Student: The target is an ATP-binding cassette domain-containing protein. Its site is a stretch of beta strands with neighbouring loops and helices, and the binder is a 68-residue minibinder.

Target sequence: MIRVRSLTQVFGEEPEKAIELYRAGRSKQEIFEETGSTVALIDISFDVMRGETFVLMGLSGSGKSTLLRCINRIIEPTSGEAWIDGKDIVPMGEEELREVRRRKLGMIFQNFALLPHRTVLENVAFGLEIQGVPLEERHRKAGEMLQMVGLGGYEDSMPDELSGGMKQRVGLARALTSDPDILLMDEAFSARLKTHESISATEVPWCWSEPSRP

Starting binder: REFNLGPGGYLVIASVGPYDPANPPREVRVLDFDRRQHVVDVDEPNPRVEAPVRVALALRRLFDRVRQ

The predicted pose of the binder on its target:
């Protein structure tokens, strides 16, 4: 379960004043001109139950990316709580956070952050490599994942040899190979769905497929 | 045009949990801060959320397949 409660993030030097002005109905621009602060999130609360699939819309500007980074604790929120499996991540120390990021969260960002000097197979196996999984086993598991995302045969390719859509599939395979409890994806895949005339269903990111297929 | 969700689009969150692969979840919960609404029934037509819901269901299917 994910549970977010009253999560607030304000960038800048005067967060309390910025929040006060926001609640008084002032615009983001007016708040910034008066305080030098930017309100990204105000009082965000929601639950994701185990086994759920959840979509967040309507956060403007950088709010969606800020929320994602607060849940991963890349950004320490101004106030509020973010609970993952019954533990609030906001007060966590660096070591405990590293464990949450490694074992519970799979993140798919717009720019994927593939290792440019490693093969596709090595990129997908990277989380297992850090965990100390032996070479043969981690390559076998990563290879199976590559088959699952439709990149069989690309194991020895380098990231710069791939299309943007193929890089997305590698990033997804890498996130899934670590066996996360929670998968977080920003809108990067939605941009690929705008070009439906030039992309067949078998070539679209595999996250878009018929739900009823075995 | 129908994929214009404003700046930043949307986020998809999928979590592991009790799951019957023979009867996968048919619902995607949507929280839309612009409208302060939750859309919980993927069978109801709603052009604003059609694409995000399709992506979310595809991601859910892949996530469940990998973990089984």
């Amino acid at each position: 379960m994910i549970r977010v409660r009253s999560l607030t993030q304000v960038f800048g030097e005067e967060p309390e004043k910025a929040i006060e002005l926001y609640r008084a109905g002032r615009s983001k621009q007016e708040i910034f001109e008066e305080t030098g602060s930017t309100v990204a999130l105000i009082d965000i609360s929601f639950d994701v139950m185990r086994g759920e699939t959840f979509v967040l819309m309507g956060l403007s500007g950088s709010g969606k990316s800020t929320l994602l980074r607060c849940i991963n604790r890349i950004i320490e929120p101004t106030s509020g709580e973010a609970w993952i499996d019954g533990k609030d991540i906001v007060p966590m120390g660096e070591e405990e956070l590293r464990e949450v990021r490694r074992r519970k969260l799979g993140m798919i960002f717009q720019n994927f952050a593939l290792l440019p000097h490693r093969t596709v197979l090595e990129n997908v196996a990277f989380g297992l490599e850090i965990q100390g999984v032996p070479l043969e086993e981690r390559h076998r598991k990563a290879g199976e994942m590559l088959q699952m995302v439709g990149l069989g045969g690309y194991e020895d390719s380098m990231p710069d040899e791939l299309s943007g859509g193929m890089k997305q599939r590698v990033g997804l395979a890498r996130a899934l190979t670590s066996d996360p409890d929670i998968l977080l994806m920003d809108e990067a895949f939605s941009a690929r769905l705008k070009t439906h005339e030039s992309i067949s269903a078998t070539e679209v990111p595999w996250c878009w497929s018929e739900p009823s297929r075995p | 045009r129908e994929f214009n969700l404003g700046p930043g689009g949307y986020l998809v969150i999928a979590s592991v949990g009790p799951y019957d692969p023979a009867n996968p979840p048919r619902e995607v919960r949507v929280l839309d801060f612009d409208r302060r609404q939750h859309v919980v029934d993927v069978d109801e037509p709603n052009p604003r959320v059609e694409a995000p819901v399709r992506v979310a269901l595809a991601l859910r299917r892949l996530f469940d397949r990998v973990r089984q």

How do they fit together?

Tutor: In the starting model, two binder strands pair with the target strands around Phe54 and Leu183, while a binder helix lies against the target's Met148, Leu172 and Leu176. Each trial is compared with the best design so far, the parent sequence. Every structure and change in binding here is predicted, not measured.

Student: Does p.Ala56Asn improve binding to the target?

Tutor: No, it is predicted to make binding worse. Ala56, on the binder helix, only grazes the target's Thr53 and Val55. The variant has no reliable pose, so it is only an inference that a larger, polar side chain fits badly there.

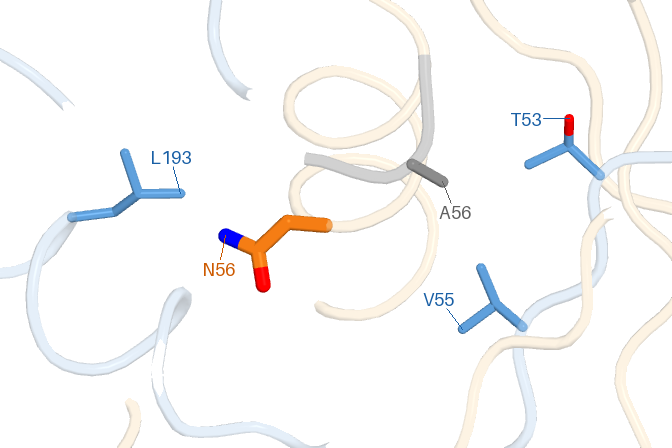
The p.Ala56Asn variant is laid onto the earlier pose near target Thr53 and Val55, with the old side chain gray, the new one orange and target residues blue. Dashes in these pictures mark polar contacts in a single prediction; some don't hold up in repeat predictions, and the text doesn't count them.

Student: Which binds more tightly, the parent sequence or a variant with p.Tyr10Asp and p.Leu11Tyr?

Tutor: The parent sequence, by prediction. In its first strand, Tyr10 makes a backbone hydrogen bond with target Glu187, and Leu11 with target Leu56. In the variant, those partners pass to binder Tyr11 and Val12, and Val12 lets go of target Met185. The strand seems to slip by one residue, though neither swap can be blamed alone.

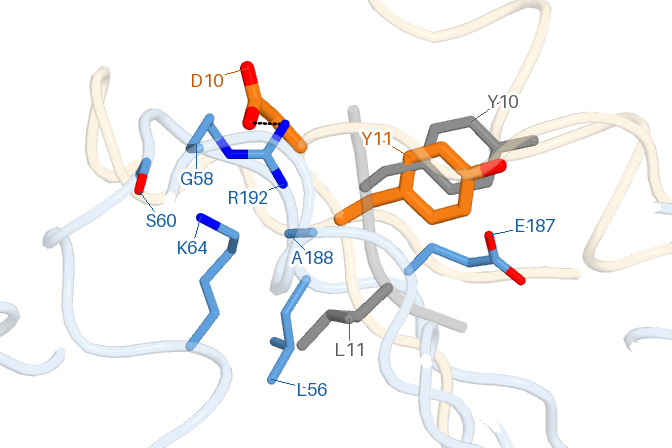
The swaps p.Tyr10Asp and p.Leu11Tyr appear near target Leu56, Gly58 and Glu187, with the old binder laid onto the new pose.

Student: How should p.Leu59Met rank against the parent sequence?

Tutor: Level with it in predicted binding. The pose shifts, but either side chain at this helix position rests against target Leu183 and Met185. Similar hydrophobic bulk apparently does the same job, and leucine stays.

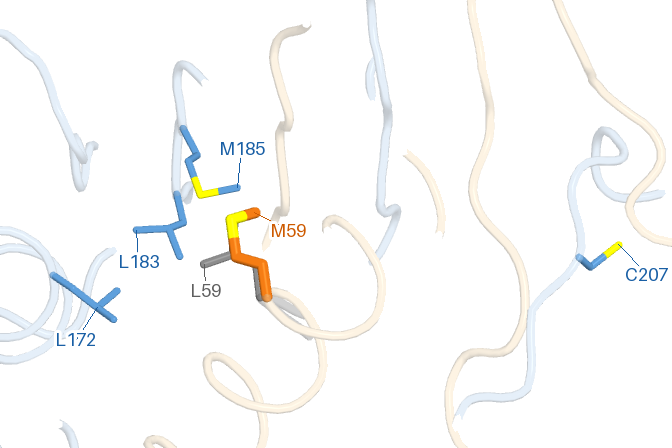
The swap p.Leu59Met is shown with target Leu172, Leu183 and Met185.

Student: What is the expected outcome of p.Ser15Asn?

Tutor: Probably diminished binding. Ser15, ending the binder's first strand, hydrogen-bonds to the backbone of target Met49 and Gly51. Asparagine reaches target Val48 and Met49 instead, the pose shifts, and binder Val16 loses its backbone bond to target Gly51. Other contacts form, but the longer side chain may unsettle the strand's end.

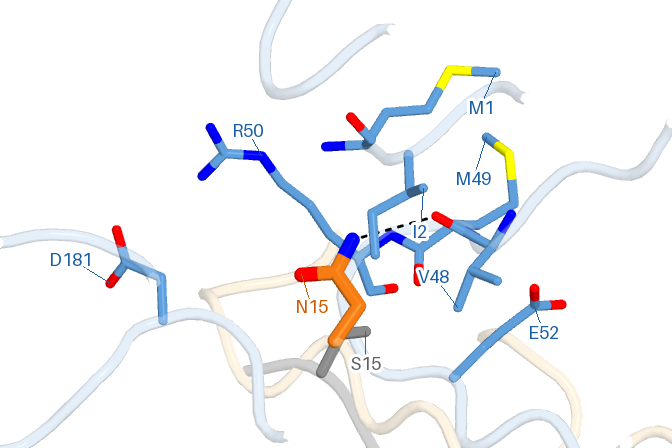
The swap p.Ser15Asn is shown with target Val48, Met49 and Arg50.

Student: Do p.Leu31Gln and p.Phe33Ala confer improved recognition of the target?

Tutor: Yes, predicted recognition improves greatly, and this becomes the parent sequence. On the binder's second strand, Gln31 keeps leucine's backbone pairing and its contact with target Phe54 and Leu56, while its amide adds a hydrogen bond to the backbone of target Ser45.

In the following loop, Ala33 gives up phenylalanine's packing, and binder Arg35 now bonds to the backbone of target Ile42 and Asp43. Removing the ring may let this segment settle against the target loop, but the trial does not separate the swaps.

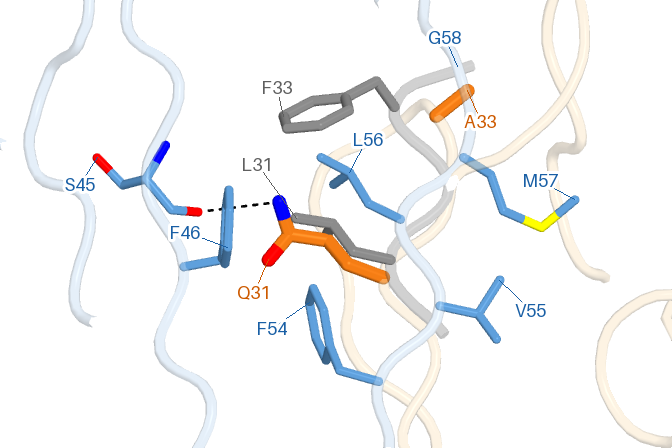
The swaps p.Leu31Gln and p.Phe33Ala appear beside target Ser45, Phe54, Leu56 and Gly58.

Student: Would p.Tyr10Ala leave the binder binding any differently?

Tutor: No, essentially no differently in the prediction, so tyrosine stays. Alanine loses the packing against target Val55 and a hydrogen bond to target Ser190, but still touches target Met57 and pairs with Glu187. The backbone here seems to matter more than the ring.

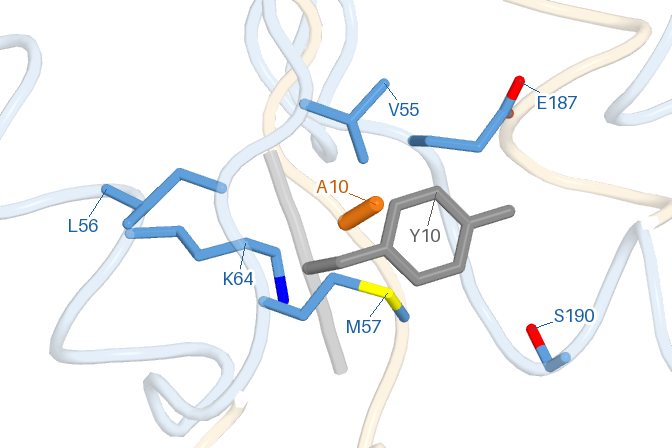
The swap p.Tyr10Ala is shown with target Val55, Met57, Glu187 and Ser190.

Student: Do p.Val12Gln and p.Arg29Met improve binding?

Tutor: No, they make predicted binding far worse. Binder Val12 lies against target Met185, and binder Arg29 forms a salt bridge with target Glu52 and a hydrogen bond to the Asp47 backbone. The variant cannot be placed with confidence. Putting a polar group on a hydrophobic surface, removing the charge, or both could be responsible.

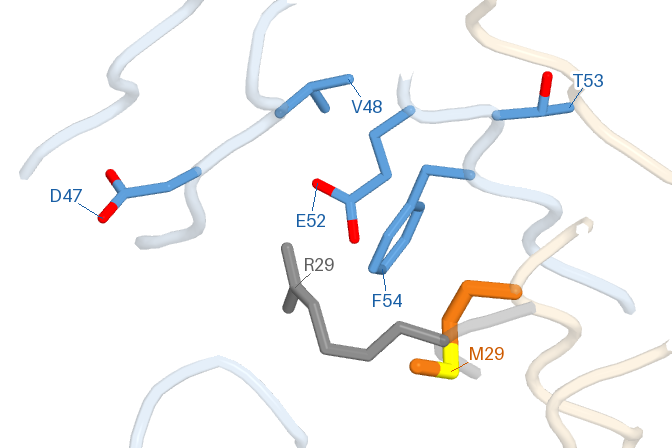
The swap p.Arg29Met is shown with target Asp47, Glu52 and Phe54.

Student: Compare p.Val55Arg with the parent sequence: which binds more tightly?

Tutor: The variant is predicted to, and it is carried forward. Valine on the binder helix touches target Ser190 and Leu193. Arginine instead reaches target Gln168 with a hydrogen bond and Glu187 with a salt bridge. Its length and positive charge probably suit these polar partners, which valine cannot engage.

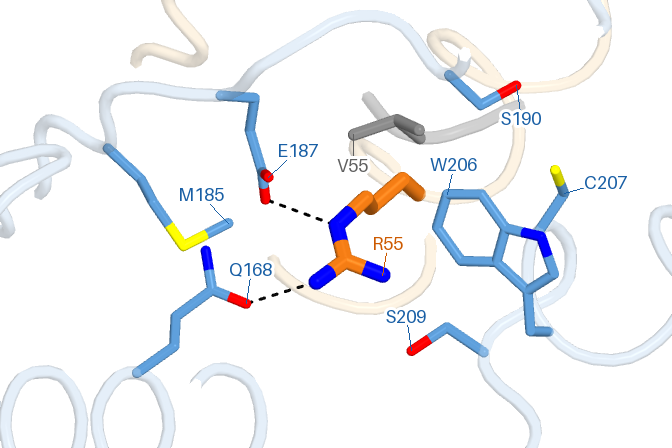
The swap p.Val55Arg is shown with target Gln168, Glu187 and Ser190.

Student: Where does a variant with p.Leu11Lys and p.Ser15Val rank?

Tutor: Far below the parent sequence in predicted binding. Binder Leu11 nestles among target Leu56, Leu68 and Met185, while binder Ser15 pairs with target Gly51 and Glu52. Both replacements make only glancing contact, the pose shifts, and backbone bonds to target Met185 and Glu187 disappear. A charge in a hydrophobic spot and a missing hydroxyl are both plausible causes.

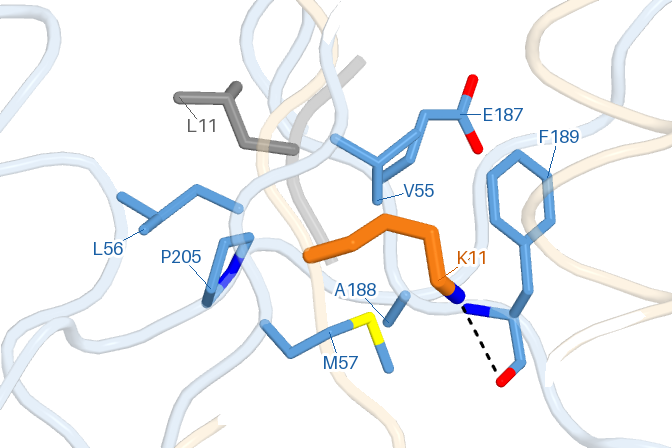
The swap p.Leu11Lys is shown with target Leu56, Met57 and Glu187.

Student: What should I expect from p.Phe3Val, p.Tyr10Arg and p.Leu11Asp?

Tutor: Much weaker binding is expected. Binder position 3 makes no lasting contact either way. Arg10 leaves tyrosine's place by target Val55 and Phe189 for target Lys64 and Gln110. Asp11 takes over the backbone bond to target Glu187, bringing like charges together. The strand again appears out of register, and binder Ile13 loses target Phe46 and Val48.

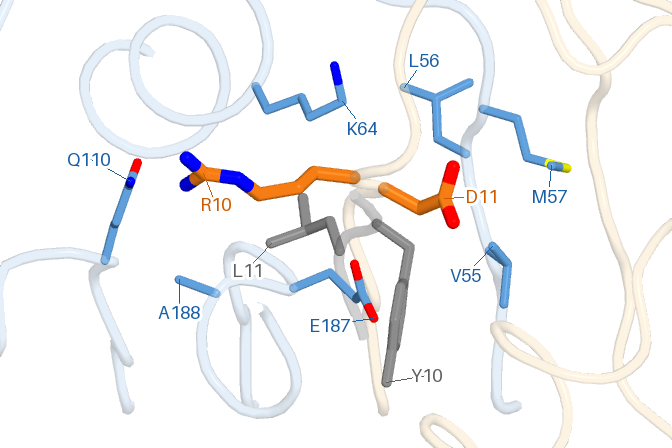
The swaps p.Tyr10Arg and p.Leu11Asp appear beside target Lys64, Gln110 and Glu187.

Student: Does p.Val66Ala improve recognition?

Tutor: No, predicted recognition is unaffected, and valine stays. Near the end of the binder helix, valine touches target Met145 and Met148, whereas alanine touches Met145 and Leu176. This edge of the hydrophobic patch seems to accept either.

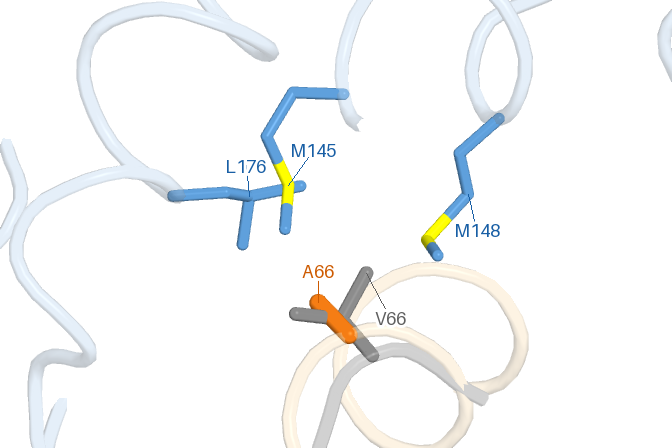
The swap p.Val66Ala is shown with target Met145, Met148 and Leu176.

Student: Would the binder bind any differently with p.Val16Pro, p.Glu50Arg and p.Pro52Ile?

Tutor: Yes, more strongly by prediction, and all three enter the parent sequence. In the binder helix, Ile52 keeps proline's contacts with target Met57 and Phe189 and adds target Val55. Pro16, in a binder loop, loses valine's backbone bonds to target Gly51 and Asp181, and binder position 50 has no persistent contact before or after. Fuller hydrophobic packing by Ile52 is plausible, but no swap is isolated.

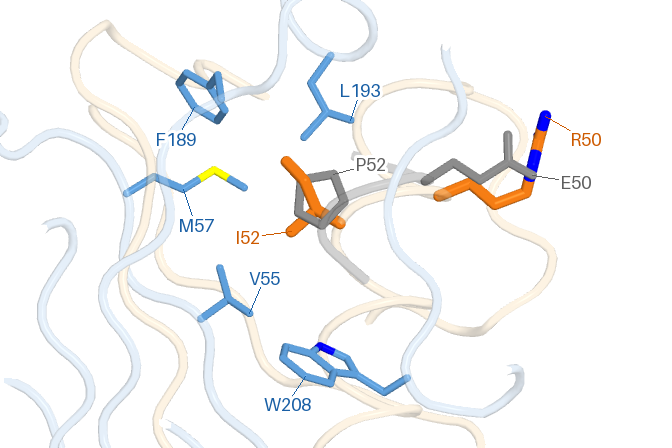
The swaps p.Pro52Ile and p.Glu50Arg are shown with target Val55, Met57 and Phe189.

Student: Do p.Gly6Ala, p.Phe63Ile and p.Arg67Trp improve binding?

Tutor: No, modelled binding is far worse. On the binder helix, Phe63 spreads across target Leu176 and Pro180 through Leu183, while isoleucine holds only Leu183. Trp67 touches target Asp179 but cannot replace arginine's salt bridges to Asp179 and Asp181. Binder Ala6 gains a loop contact with target Gly58. The helix losses look the likelier cause, though the swaps come together.

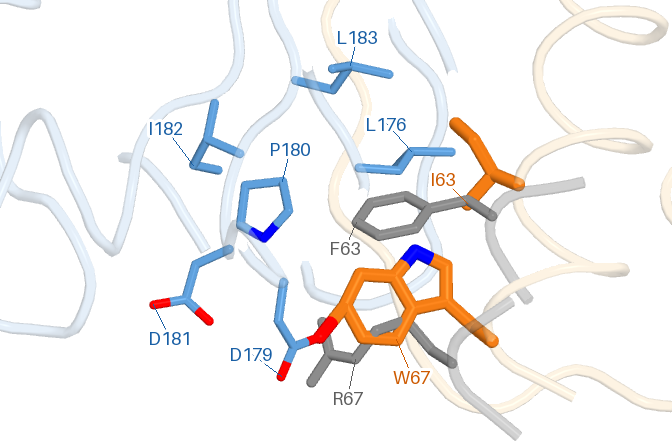
The swaps p.Phe63Ile and p.Arg67Trp appear beside target Leu176, Asp179, Asp181 and Leu183.

Student: Which binds more tightly, p.Gly9Leu or the parent sequence?

Tutor: The parent sequence, by a wide predicted margin. Gly9, just before the binder's first strand, only brushes the target. Leucine presses against target Lys64 and Ala188, but binder Gly8 loses its hydrogen bond to that lysine, and binder Ile13 loses its packing against target Phe54. The loop may need glycine's small size or backbone freedom.

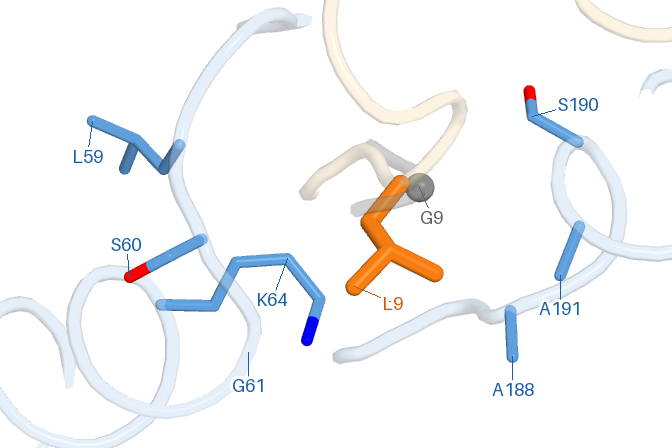
The swap p.Gly9Leu is shown with target Lys64 and Ala188.

Student: How does a variant with p.Ala33Met, p.Ala58Val and p.Phe63Gln rank?

Tutor: Below the parent sequence in predicted binding. Binder Met33 gains contact with target Gly58, while Val58 loses alanine's faint touch on target Trp208. Binder Gln63 still meets target Leu176 and bonds to the Pro180 backbone, but lacks the ring's packing against target Ile182 and Leu183. That again suggests phenylalanine matters, without proving it.

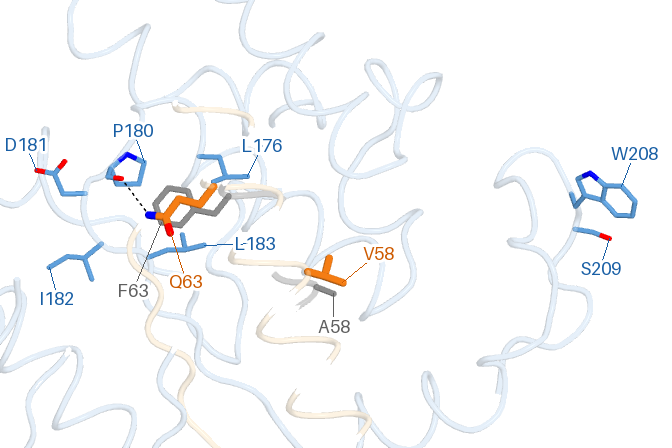
The swaps p.Phe63Gln and p.Ala58Val are shown with target Leu176, Pro180 and Trp208.

Student: What is the expected outcome of p.Pro7Met?

Tutor: Probably unchanged binding, so proline stays. Either residue in this binder loop only skims target Phe189, apparently leaving little to gain or lose.

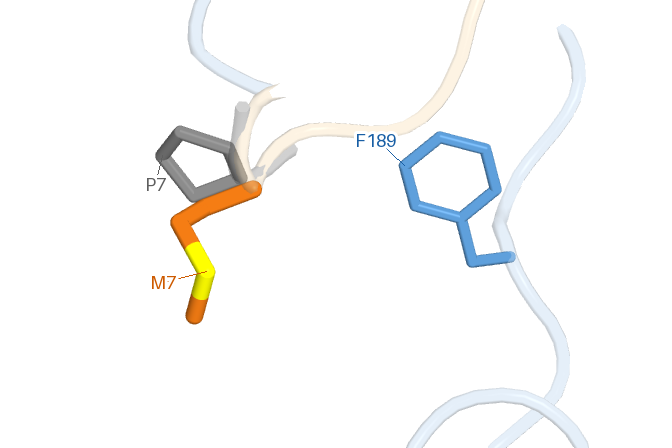
The swap p.Pro7Met is shown with target Phe189.

Student: Do p.Leu5Phe, p.Arg48Ala and p.Val66Ala confer improved recognition?

Tutor: No, predicted recognition is about the same, and none is kept. Binder Phe5 adds target Phe189 to leucine's contact with Met57. Binder Ala48 gives up arginine's hydrogen bond and packing with target Leu193, while Ala66 keeps target Met145 and adds Leu176. The effects may cancel, or each may be small.

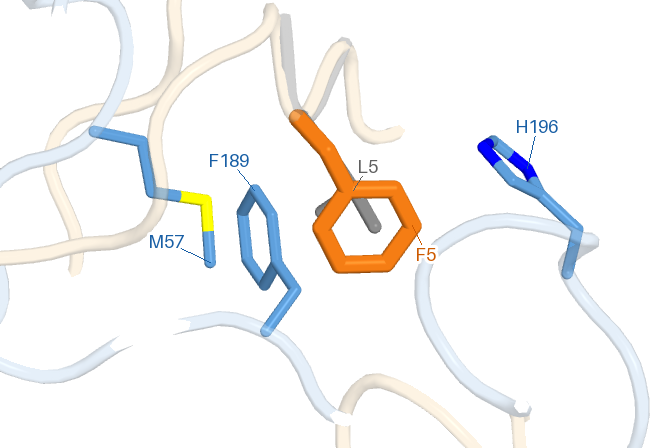
The swap p.Leu5Phe is shown with target Met57 and Phe189.

Student: Which design is best overall?

Tutor: The one carrying p.Val16Pro, p.Leu31Gln, p.Phe33Ala, p.Glu50Arg, p.Pro52Ile and p.Val55Arg. It is predicted to bind far better than the start, and its interface is modelled with confidence.

Final binder: REFNLGPGGYLVIASPGPYDPANPPREVRVQDADRRQHVVDVDEPNPRVRAIVRRALALRRLFDRVRQ

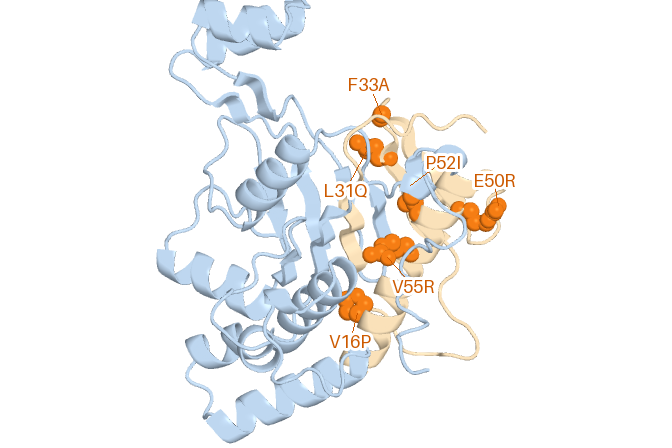
The whole final complex shows the target in pale blue and the binder in pale orange, with side chains that differ from the start as orange spheres.

Student: So what does this target want from a binder?

Tutor: The predictions favor two binder strands paired in register with the target's. The first follows Gly9, has hydrophobic Leu11, Val12 and Ile13, and ends in small, polar Ser15. The second offers Arg29 to target Glu52, with Gln31 and a small Ala33 favored as a pair.

On the binder helix, they favor hydrophobic side chains at 52, 59 and 62 and an aromatic ring at 63. Arginines meet the target's acids: Arg55 reaches target Glu187, and Arg67 reaches target Asp179 and Asp181. Binder positions 7 and 66 tolerate the swaps tried, as does position 10 with alanine.

They disfavor bulk at binder position 9 and asparagine at 15 or 56. Less certainly, because those swaps come in groups, they also argue against charged or polar residues at 11 and 12, and against giving up Arg29, Phe63 or Arg67.